# Fitting a nanobody to a clostridial SIS domain protein

A tryptophan in a loop, neighboring a helix that bears lysine, valine and leucine, marks this site on an SIS domain-containing protein from a Clostridiales bacterium. The binder is a nanobody, numbered sequentially along its chain. All structures and binding outcomes here come from computation, not measurement.

Target sequence: MINFTKRRKEMLADIEEQYLGIEQAQLDALVDAILEAPRVFTAGWGRAGNIVRILGMNLVHLGKTVFCVGDNSTPAIEKGDLLIIFSASGNTKTITVLCEQAKHFGAKVALISRGGTASAMGQLADLNVVIPPLSHCGRKAGCEPTECYGLTTYQTAFIVSDLVEEMIMDRTGQTLDDIWRHHNNLE

Starting nanobody: QVQLQESGGGLVQPGGSLRLSCAASGDFSSINMIGWYRQAPGHQRELVAVKILPNFISYTESVKGRFTISRDNARKMVYLQMNSLKPEDTAVYYCNAVRVNEGYDDDTEDDYWGQGTQVTVSS

The two are predicted to dock like this:
């Protein structure tokens, strides 16, 4: 029988390792790109897609214009726009096509990934935020799915979405009252 | 599993039209991307057209305005309408489908290909 108190402690330790392993300069570069871009687009599949949409929502609260790739209301990407992608491997063929298209139109691409600059999307991206692999999982073939190594990458990316919001607030001086003014008022 | 079978290739005069069809079997509803690739003798296989759910469509520059990719989920069909054909469009055309699977450590993709159909535009 699994001891879920122990599992909670292990999951938190794994998240801490990945989160603290992210280079601050990469986070700073992402924040710079967000602040410079007139519009931000987000893309990703499944959990990665959901997390990058949460980042997008945080940016809307901060006054950014944000679109989700694939929504019917999403306009054409243009020169000067920023595409933010979350892809754990950085090698998803379907999203790599989106990266190529964005760069063709002169937009910048920022990739949040574990695969990093060596990945297909990492090679195309103008910016990389790398969530490092866990030290204990990268040495072993056949790690058990219950060890949740993929999940901690997604959990870490979720926390990064909130950290990026906090970093922007620090840069701009925006307050909780400023965020509330941009909050969805059709709820 | 998904299996793909192309049809509709053939010989055509410059300026003519062809419609390539790709019949899918298996779990087609789970496919995230459909595409057409082509390969001329002595060349690498190149992307011609791609449709990614829900609404992203892209074409290689040389076929924009002449080719149209479409998908019919009810019939499990992928199409490539090719108009204003040119000798440089001569190639074997391959239907492609990609399914994205969420993994624990990595994203994974299942990548399905047909066997190809020859399109020849007389020079």
């Amino acid at each position: 029988m699994i001891n879920f108190t122990k599992r909670r402690k292990e999951m938190l330790a794994d998240i801490e390792e990945q989160y603290l392993g992210i280079e601050q300069a990469q986070l700073d570069a992402l924040v710079d790109a967000i602040l410079e871009a007139p519009r931000v687009f987000t893309a990703g599949w499944g959990r990665a897609g959901n997390i990058v949409r949460i980042l997008g929502m945080n940016l809307v609260h901060l006054g950014k214009t944000v679109f989700c790739v694939g929504d019917n209301s999403t306009p054409a990407i243009e020169k000067g726009d920023l595409l933010i992608i979350f892809s754990a491997s950085g090698n998803t063929k379907t999203i790599t096509v989106l990266c190529e298209q964005a760069k063709h139109f002169g937009a910048k691409v920022a990739l949040i990934s574990r695969g990093g600059t060596a990945s297909a999307m990492g090679q195309l991206a103008d910016l990389n935020v790398v969530i490092p692999p866990l030290s204990h999982c990268g040495r072993k073939a056949g790690c058990e799915p219950t060890e949740c190594y993929g999940l901690t990458t997604y959990q870490t990316a979720f926390i990064v979405s909130d950290l990026v919001e906090e970093m922007i607030m620090d840069r701009t001086g925006q307050t909780l009252d400023d965020i509330w003014r941009h909050h969805n008022n059709l709820e | 599993q998904v299996q793909l079978q192309e049809s509709g290739g053939g010989l055509v005069q410059p300026g003519g039209s062809l419609r390539l069809s790709c019949a899918a079997s298996g779990d087609f509803s789970s496919i995230n991307m459909i595409g057409w690739y082509r390969q001329a003798p002595g060349h690498q296989r190149e992307l011609v057209a791609v449709k990614i759910l829900p609404n992203f469509i892209s074409y290689t520059e040389s076929v924009k305005g002449r080719f149209t990719i479409s998908r019919d989920n009810a019939r499990k069909m992928v199409y490539l309408q090719m108009n204003s054909l040119k000798p440089e469009d001569t190639a074997v055309y391959y239907c492609n489908a990609v399914r994205v699977n969420e993994g624990y450590d990595d994203d994974t993709e299942d990548d399905y290909w047909g066997q190809g159909t020859q399109v020849t535009v007389s020079s």

Each round edits the current lead, the best design so far. Edits always refer to the nanobody.

## Round 1

P54D in CDR2 replaces a proline against target Gly70. In CDR3, N96Y removes a hydrogen-bond partner of target Lys93, and Y104G a ring against target Pro145. Predicted binding is reduced. The variant cannot be placed reliably, so the responsible edit is unknown.

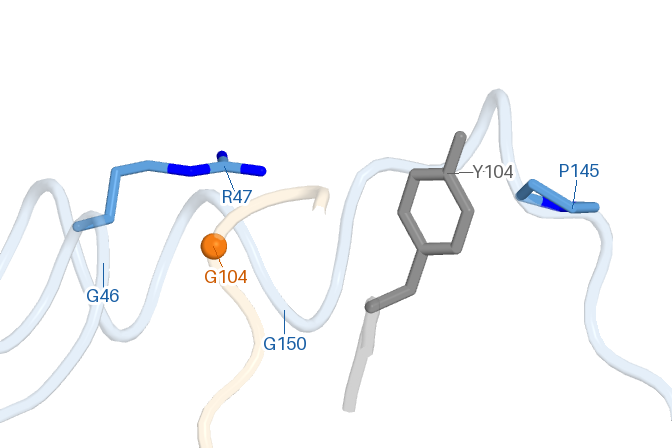
Y104G, overlaid on the earlier pose near Arg47 and Pro145, with the old side chain gray, the new orange and target residues blue. In every panel, a dashed line is a polar contact in that particular model; a bond that most other predictions lack is treated as absent in the text.

## Round 2

L53G removes a leucine grazing target Trp45, F56W enlarges a ring against target Val97, Leu98 and Gln101, and Y104D replaces the ring on target Pro145. Again, predicted binding is reduced. The pose is uncertain, though lost nonpolar surface may contribute.

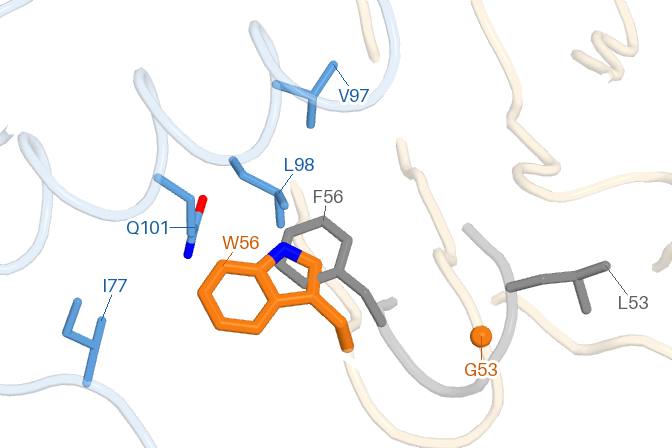
F56W and L53G near target Val97, Leu98 and Gln101.

## Round 3

N32D charges a CDR1 residue resting on target Trp45, while R99K changes a CDR3 residue with no steady contact. These modest substitutions leave predicted binding reduced, with no trustworthy pose to explain why.

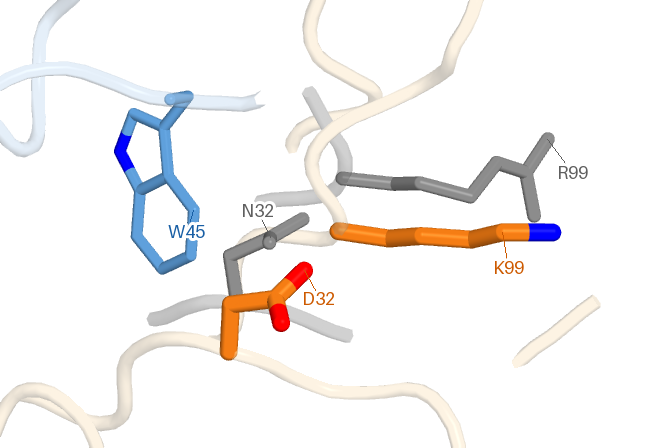
N32D and R99K with target Trp45.

## Round 4

F56N makes the residue on target Val97, Leu98 and Gln101 polar. V98I enlarges a valine against target Lys93 and Thr94. Predicted binding is reduced, and no dependable pose emerges. The starting design remains the current lead.

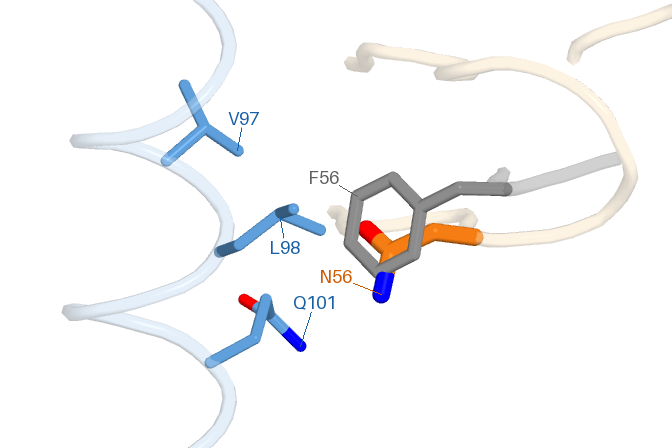
F56N near target Val97, Leu98 and Gln101.

## Round 5

In CDR3, E102Y removes a salt bridge to target Arg47, and D107N neutralizes an aspartate skimming target Thr92 and Tyr154. Predicted binding is essentially unchanged, and neither edit is kept. The tyrosine lies on target Trp45 and Gly46, and the asparagine hydrogen-bonds to the Trp45 backbone, perhaps offsetting the lost bridge.

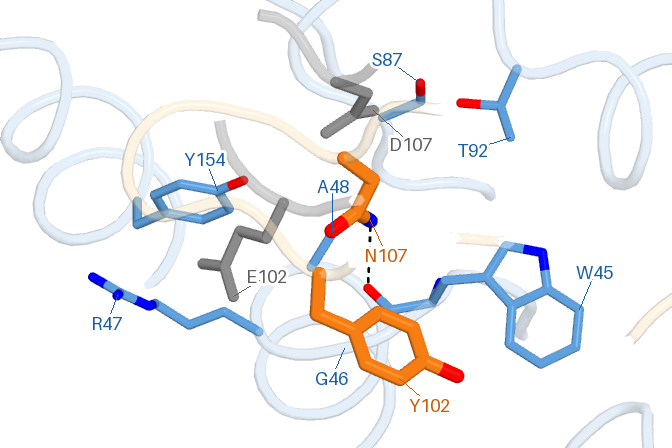
D107N and E102Y near target Trp45, Gly46 and Arg47.

## Round 6

L53M changes the leucine grazing target Trp45, F56V shrinks the ring on the target's Val97 helix, and E102L replaces the partner of target Arg47. Predicted binding is improved, and all three edits carry forward.

Nanobody Leu102 covers target Trp45 and Gly46, where a nonpolar side chain plausibly suits the indole ring. The new methionine and valine touch the target only lightly. No edit can be credited alone.

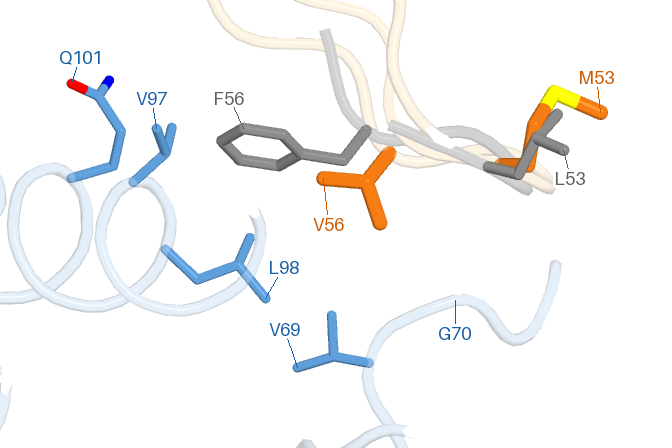
F56V and L53M near target Val69, Gly70 and Leu98.

## Round 7

S58P removes a hydrogen bond to target Gln101. D105Y removes an aspartate that, in the current lead, forms a salt bridge with target Arg114. With predicted binding improved, both edits are kept.

The proline sits against target Val97 and Gln101, the tyrosine against target Thr146 and Gly150, and nanobody Met53 settles onto target Trp45. The added packing may outweigh polar bonds for which water competes.

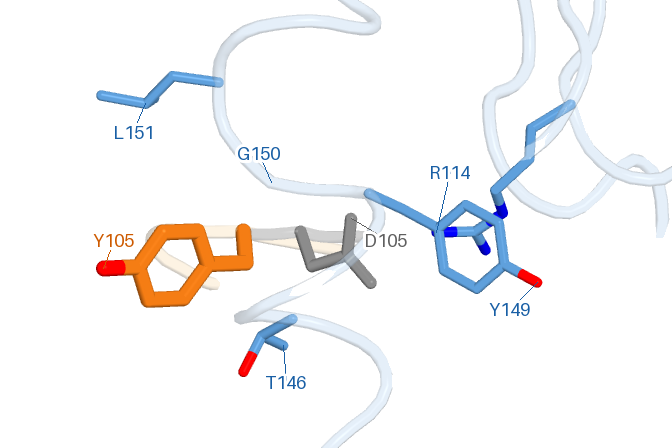
D105Y near target Arg114, Thr146 and Gly150.

## Round 8

P54G replaces a proline that now lacks steady contact, and D107N changes an aspartate brushing target Trp45 and Tyr154. The pair gives improved predicted binding and joins the current lead.

The asparagine again bonds to the target's Trp45 backbone. The glycine makes no steady contact, but neighboring Met53 gains target Val69 and Leu98, possibly because the loop can bend more freely.

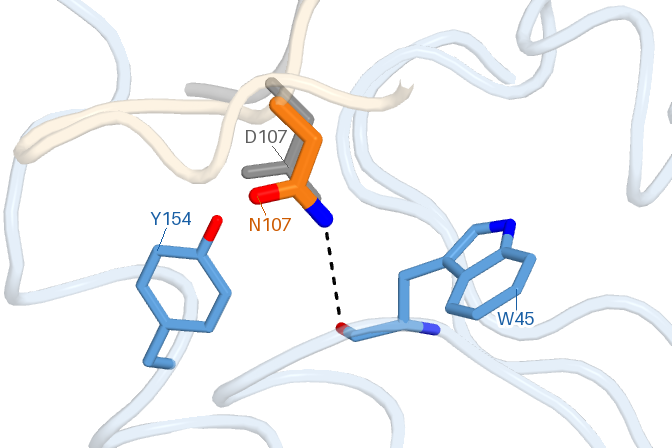
D107N near target Trp45 and Tyr154.

## Round 9

M53V shortens the methionine spanning target Trp45, Val69, Gly70 and Leu98. V56F enlarges a valine at that patch's edge, and N96D charges a hydrogen-bond partner of target Lys93. Predicted binding is sharply reduced.

The aspartate forms a salt bridge with Lys93, but neither new CDR2 residue holds a contact. Losing the methionine's reach is a likely cause.

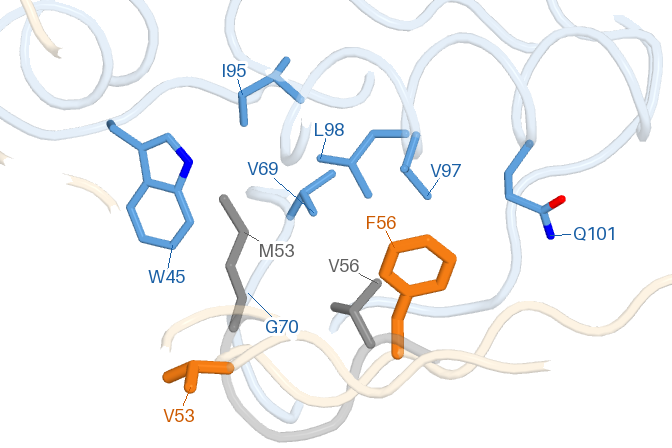
M53V and V56F near target Trp45, Val69 and Leu98.

## Round 10

M53G deletes that same methionine side chain, while Y104D replaces a ring now on target Leu151. Predicted binding is greatly reduced. No reliable pose remains, consistent with stripping nonpolar contacts from separate parts of the site.

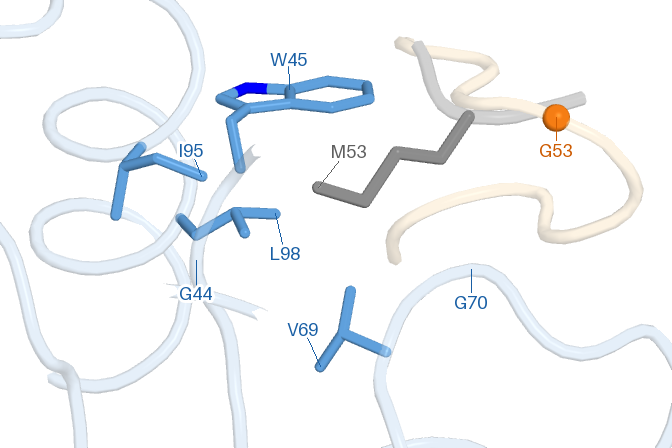
M53G near target Trp45, Val69 and Leu98.

## Round 11

I52F enlarges a CDR2 isoleucine on target Trp45 and Thr94. Y105P replaces the tyrosine on target Thr146 and Gly150. The result is strongly reduced predicted binding.

The phenylalanine reaches target Leu98 while nanobody Met53 loses it, suggesting competition for space. The proline keeps a backbone hydrogen bond to target Tyr154 but gives up Thr146.

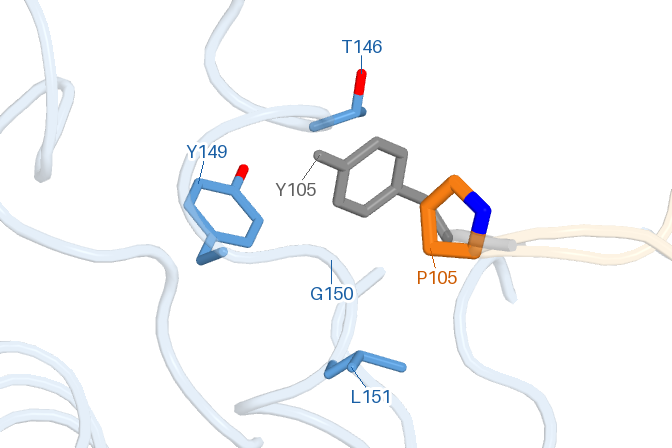
Y105P near target Thr146 and Gly150.

## Round 12

V56I enlarges the valine skimming target Val69, Gly70 and Leu98. P58L replaces the proline on target Val97 and Gln101, and V100M lengthens a CDR3 valine on target Trp45. Predicted binding is markedly reduced.

All three new side chains make contact, yet nanobody Asn32, Ile52 and Met53 lose target Trp45, Thr94 and Val69, respectively. Extra bulk may displace well-seated neighbors.

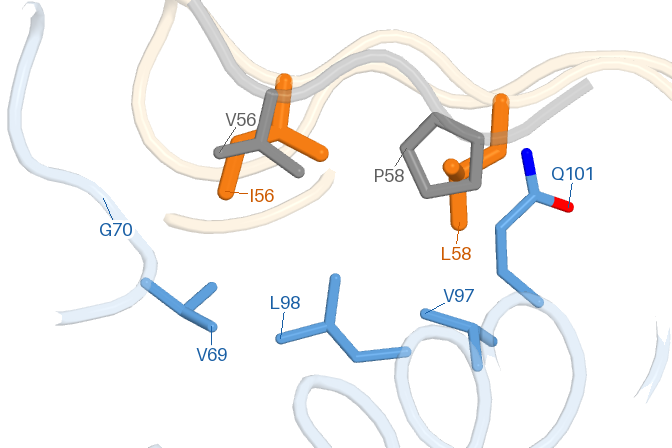
P58L and V56I near target Val69, Val97 and Gln101.

## Round 13

M53G removes the methionine between target Trp45 and Leu98, this time alongside R99K, at a position without steady contact. Predicted binding is heavily reduced.

Neither new residue holds the target, and nanobody Tyr37, Ile52 and Pro58 lose contacts along the helix. The missing methionine is the likelier cause, although R99K also appeared in a weaker design in round 3.

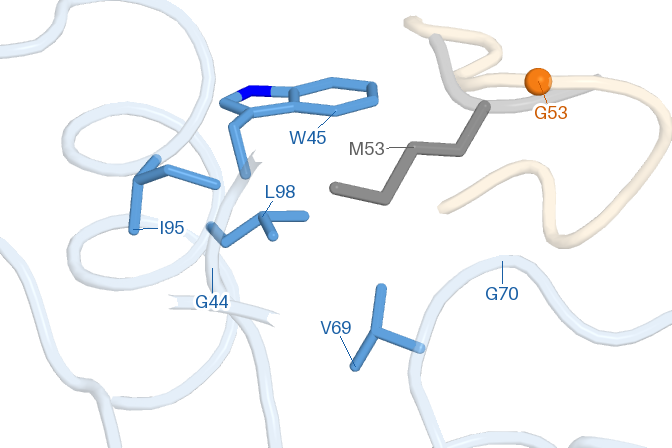
M53G near target Trp45, Gly70 and Leu98.

## Round 14

In CDR3, D106M replaces an aspartate loosely touching target Ala88, Ser89, Arg114 and Tyr154. D111W removes a salt bridge to target Lys93. Here predicted binding is steeply reduced.

The methionine makes only glancing contact. The tryptophan lies against Lys93, but nanobody Met33 and Tyr37 lose that lysine, suggesting a compact carboxylate suits it better than a bulky ring.

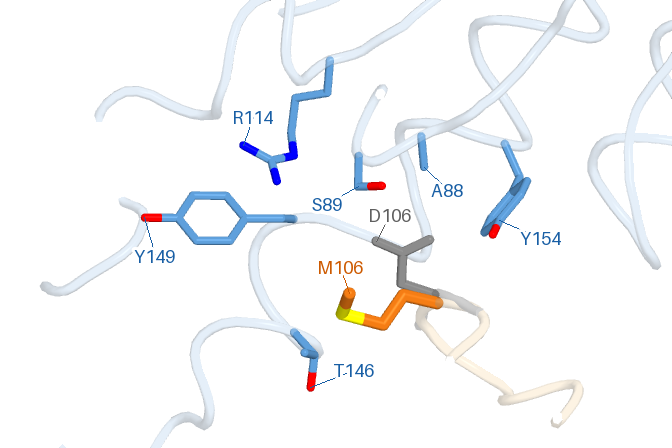
D106M near target Ser89, Thr146 and Tyr154.

## Round 15

V56T adds polarity beside target Val69, Gly70 and Leu98. Y59K changes a CDR2 residue whose backbone bonds to target Gln101. Together they leave predicted binding greatly reduced.

The lysine forms a salt bridge with target Glu100, but the threonine has no steady contact and nanobody Pro58 leaves the helix. The charge pair apparently cannot repay the lost packing.

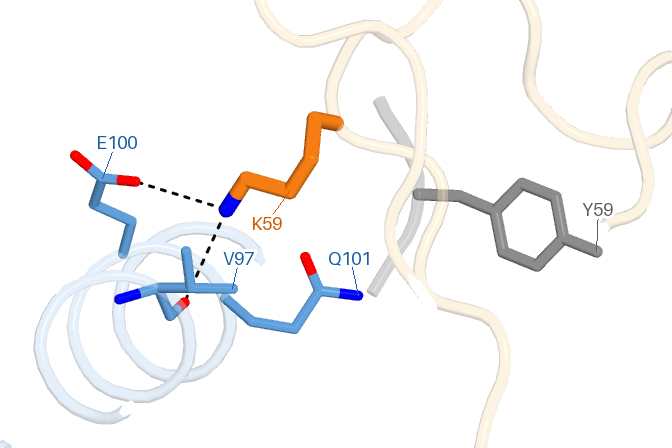
Y59K near target Glu100 and Gln101.

## Round 16

N32D charges the asparagine on target Trp45. P58S and Y105D undo round 7, replacing residues on target Val97 and Thr146, respectively. Predicted binding is reduced.

Nanobody Asp32 stays on Trp45, Ser58 regains its bond to target Gln101 but leaves Val97, and Asp105 shifts to target Tyr149. This fits the earlier preference for packing, though N32D may contribute.

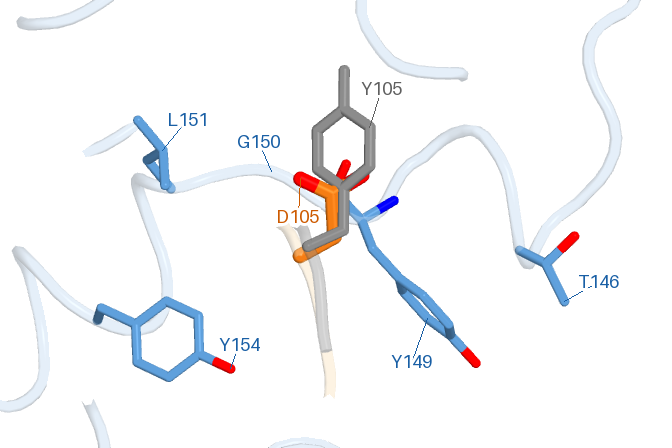
Y105D near target Thr146, Tyr149 and Gly150.

## Round 17

P58I replaces the proline on target Val97 and Gln101, and Y104L the ring on target Leu151. Predicted binding is about the same, so the current lead stands. Both new residues keep those partners, suggesting that these positions tolerate some nonpolar alternatives.

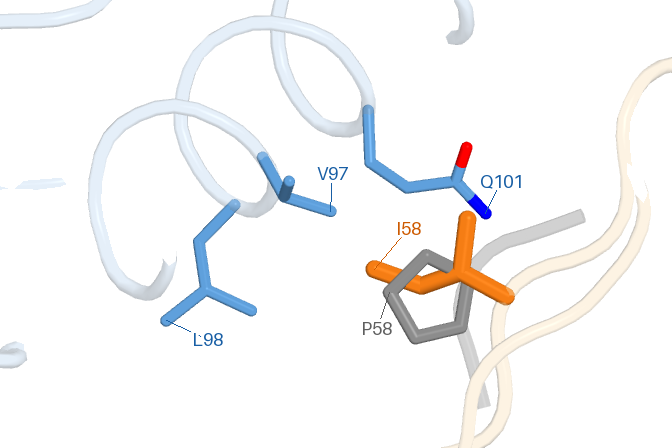
P58I near target Val97, Leu98 and Gln101.

## What the predictions favor

The best design comes from round 8 and carries L53M, P54G, F56V, S58P, E102L, D105Y and D107N. Its predicted binding is greatly improved over the start, though the modelled interface is only moderately confident.

Final nanobody: QVQLQESGGGLVQPGGSLRLSCAASGDFSSINMIGWYRQAPGHQRELVAVKIMGNVIPYTESVKGRFTISRDNARKMVYLQMNSLKPEDTAVYYCNAVRVNLGYYDNTEDDYWGQGTQVTVSS

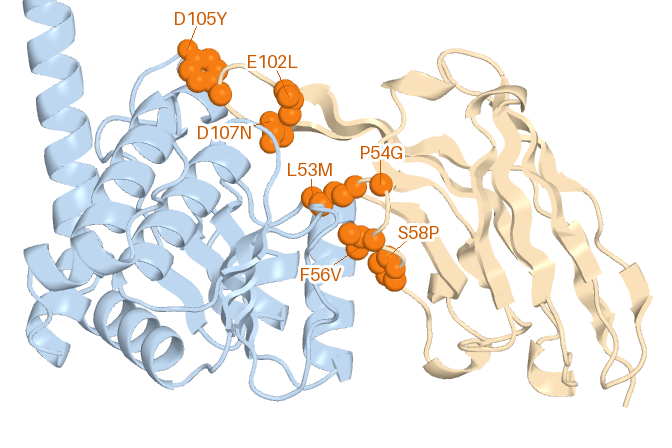
The final complex, target pale blue and nanobody pale orange, with side chains that differ from the start as orange spheres.

Since edits always come in groups, individual preferences are inferences. Around target Trp45, the predictions favor nonpolar cover from nanobody Ile52, Val100 and Leu102, with Asn107 bonding to the target backbone. Position 53 needs a long, flexible side chain such as methionine to reach onward to target Val69 and Leu98, with a small valine nearby at 56.

On the helix, target Val97 suits proline or isoleucine at nanobody position 58. Target Lys93 is held by nanobody Asn96, Glu109 and Asp111, with Met33, Tyr37 and Val98 packed around it. Farther along CDR3, tyrosine or leucine at 104 covers target Leu151, and tyrosine at 105 covers target Thr146 and Gly150.

The predictions argue against shortening nanobody Met53, crowding CDR2, replacing Asp111 with a bulky ring, or trading established packing for a new salt bridge.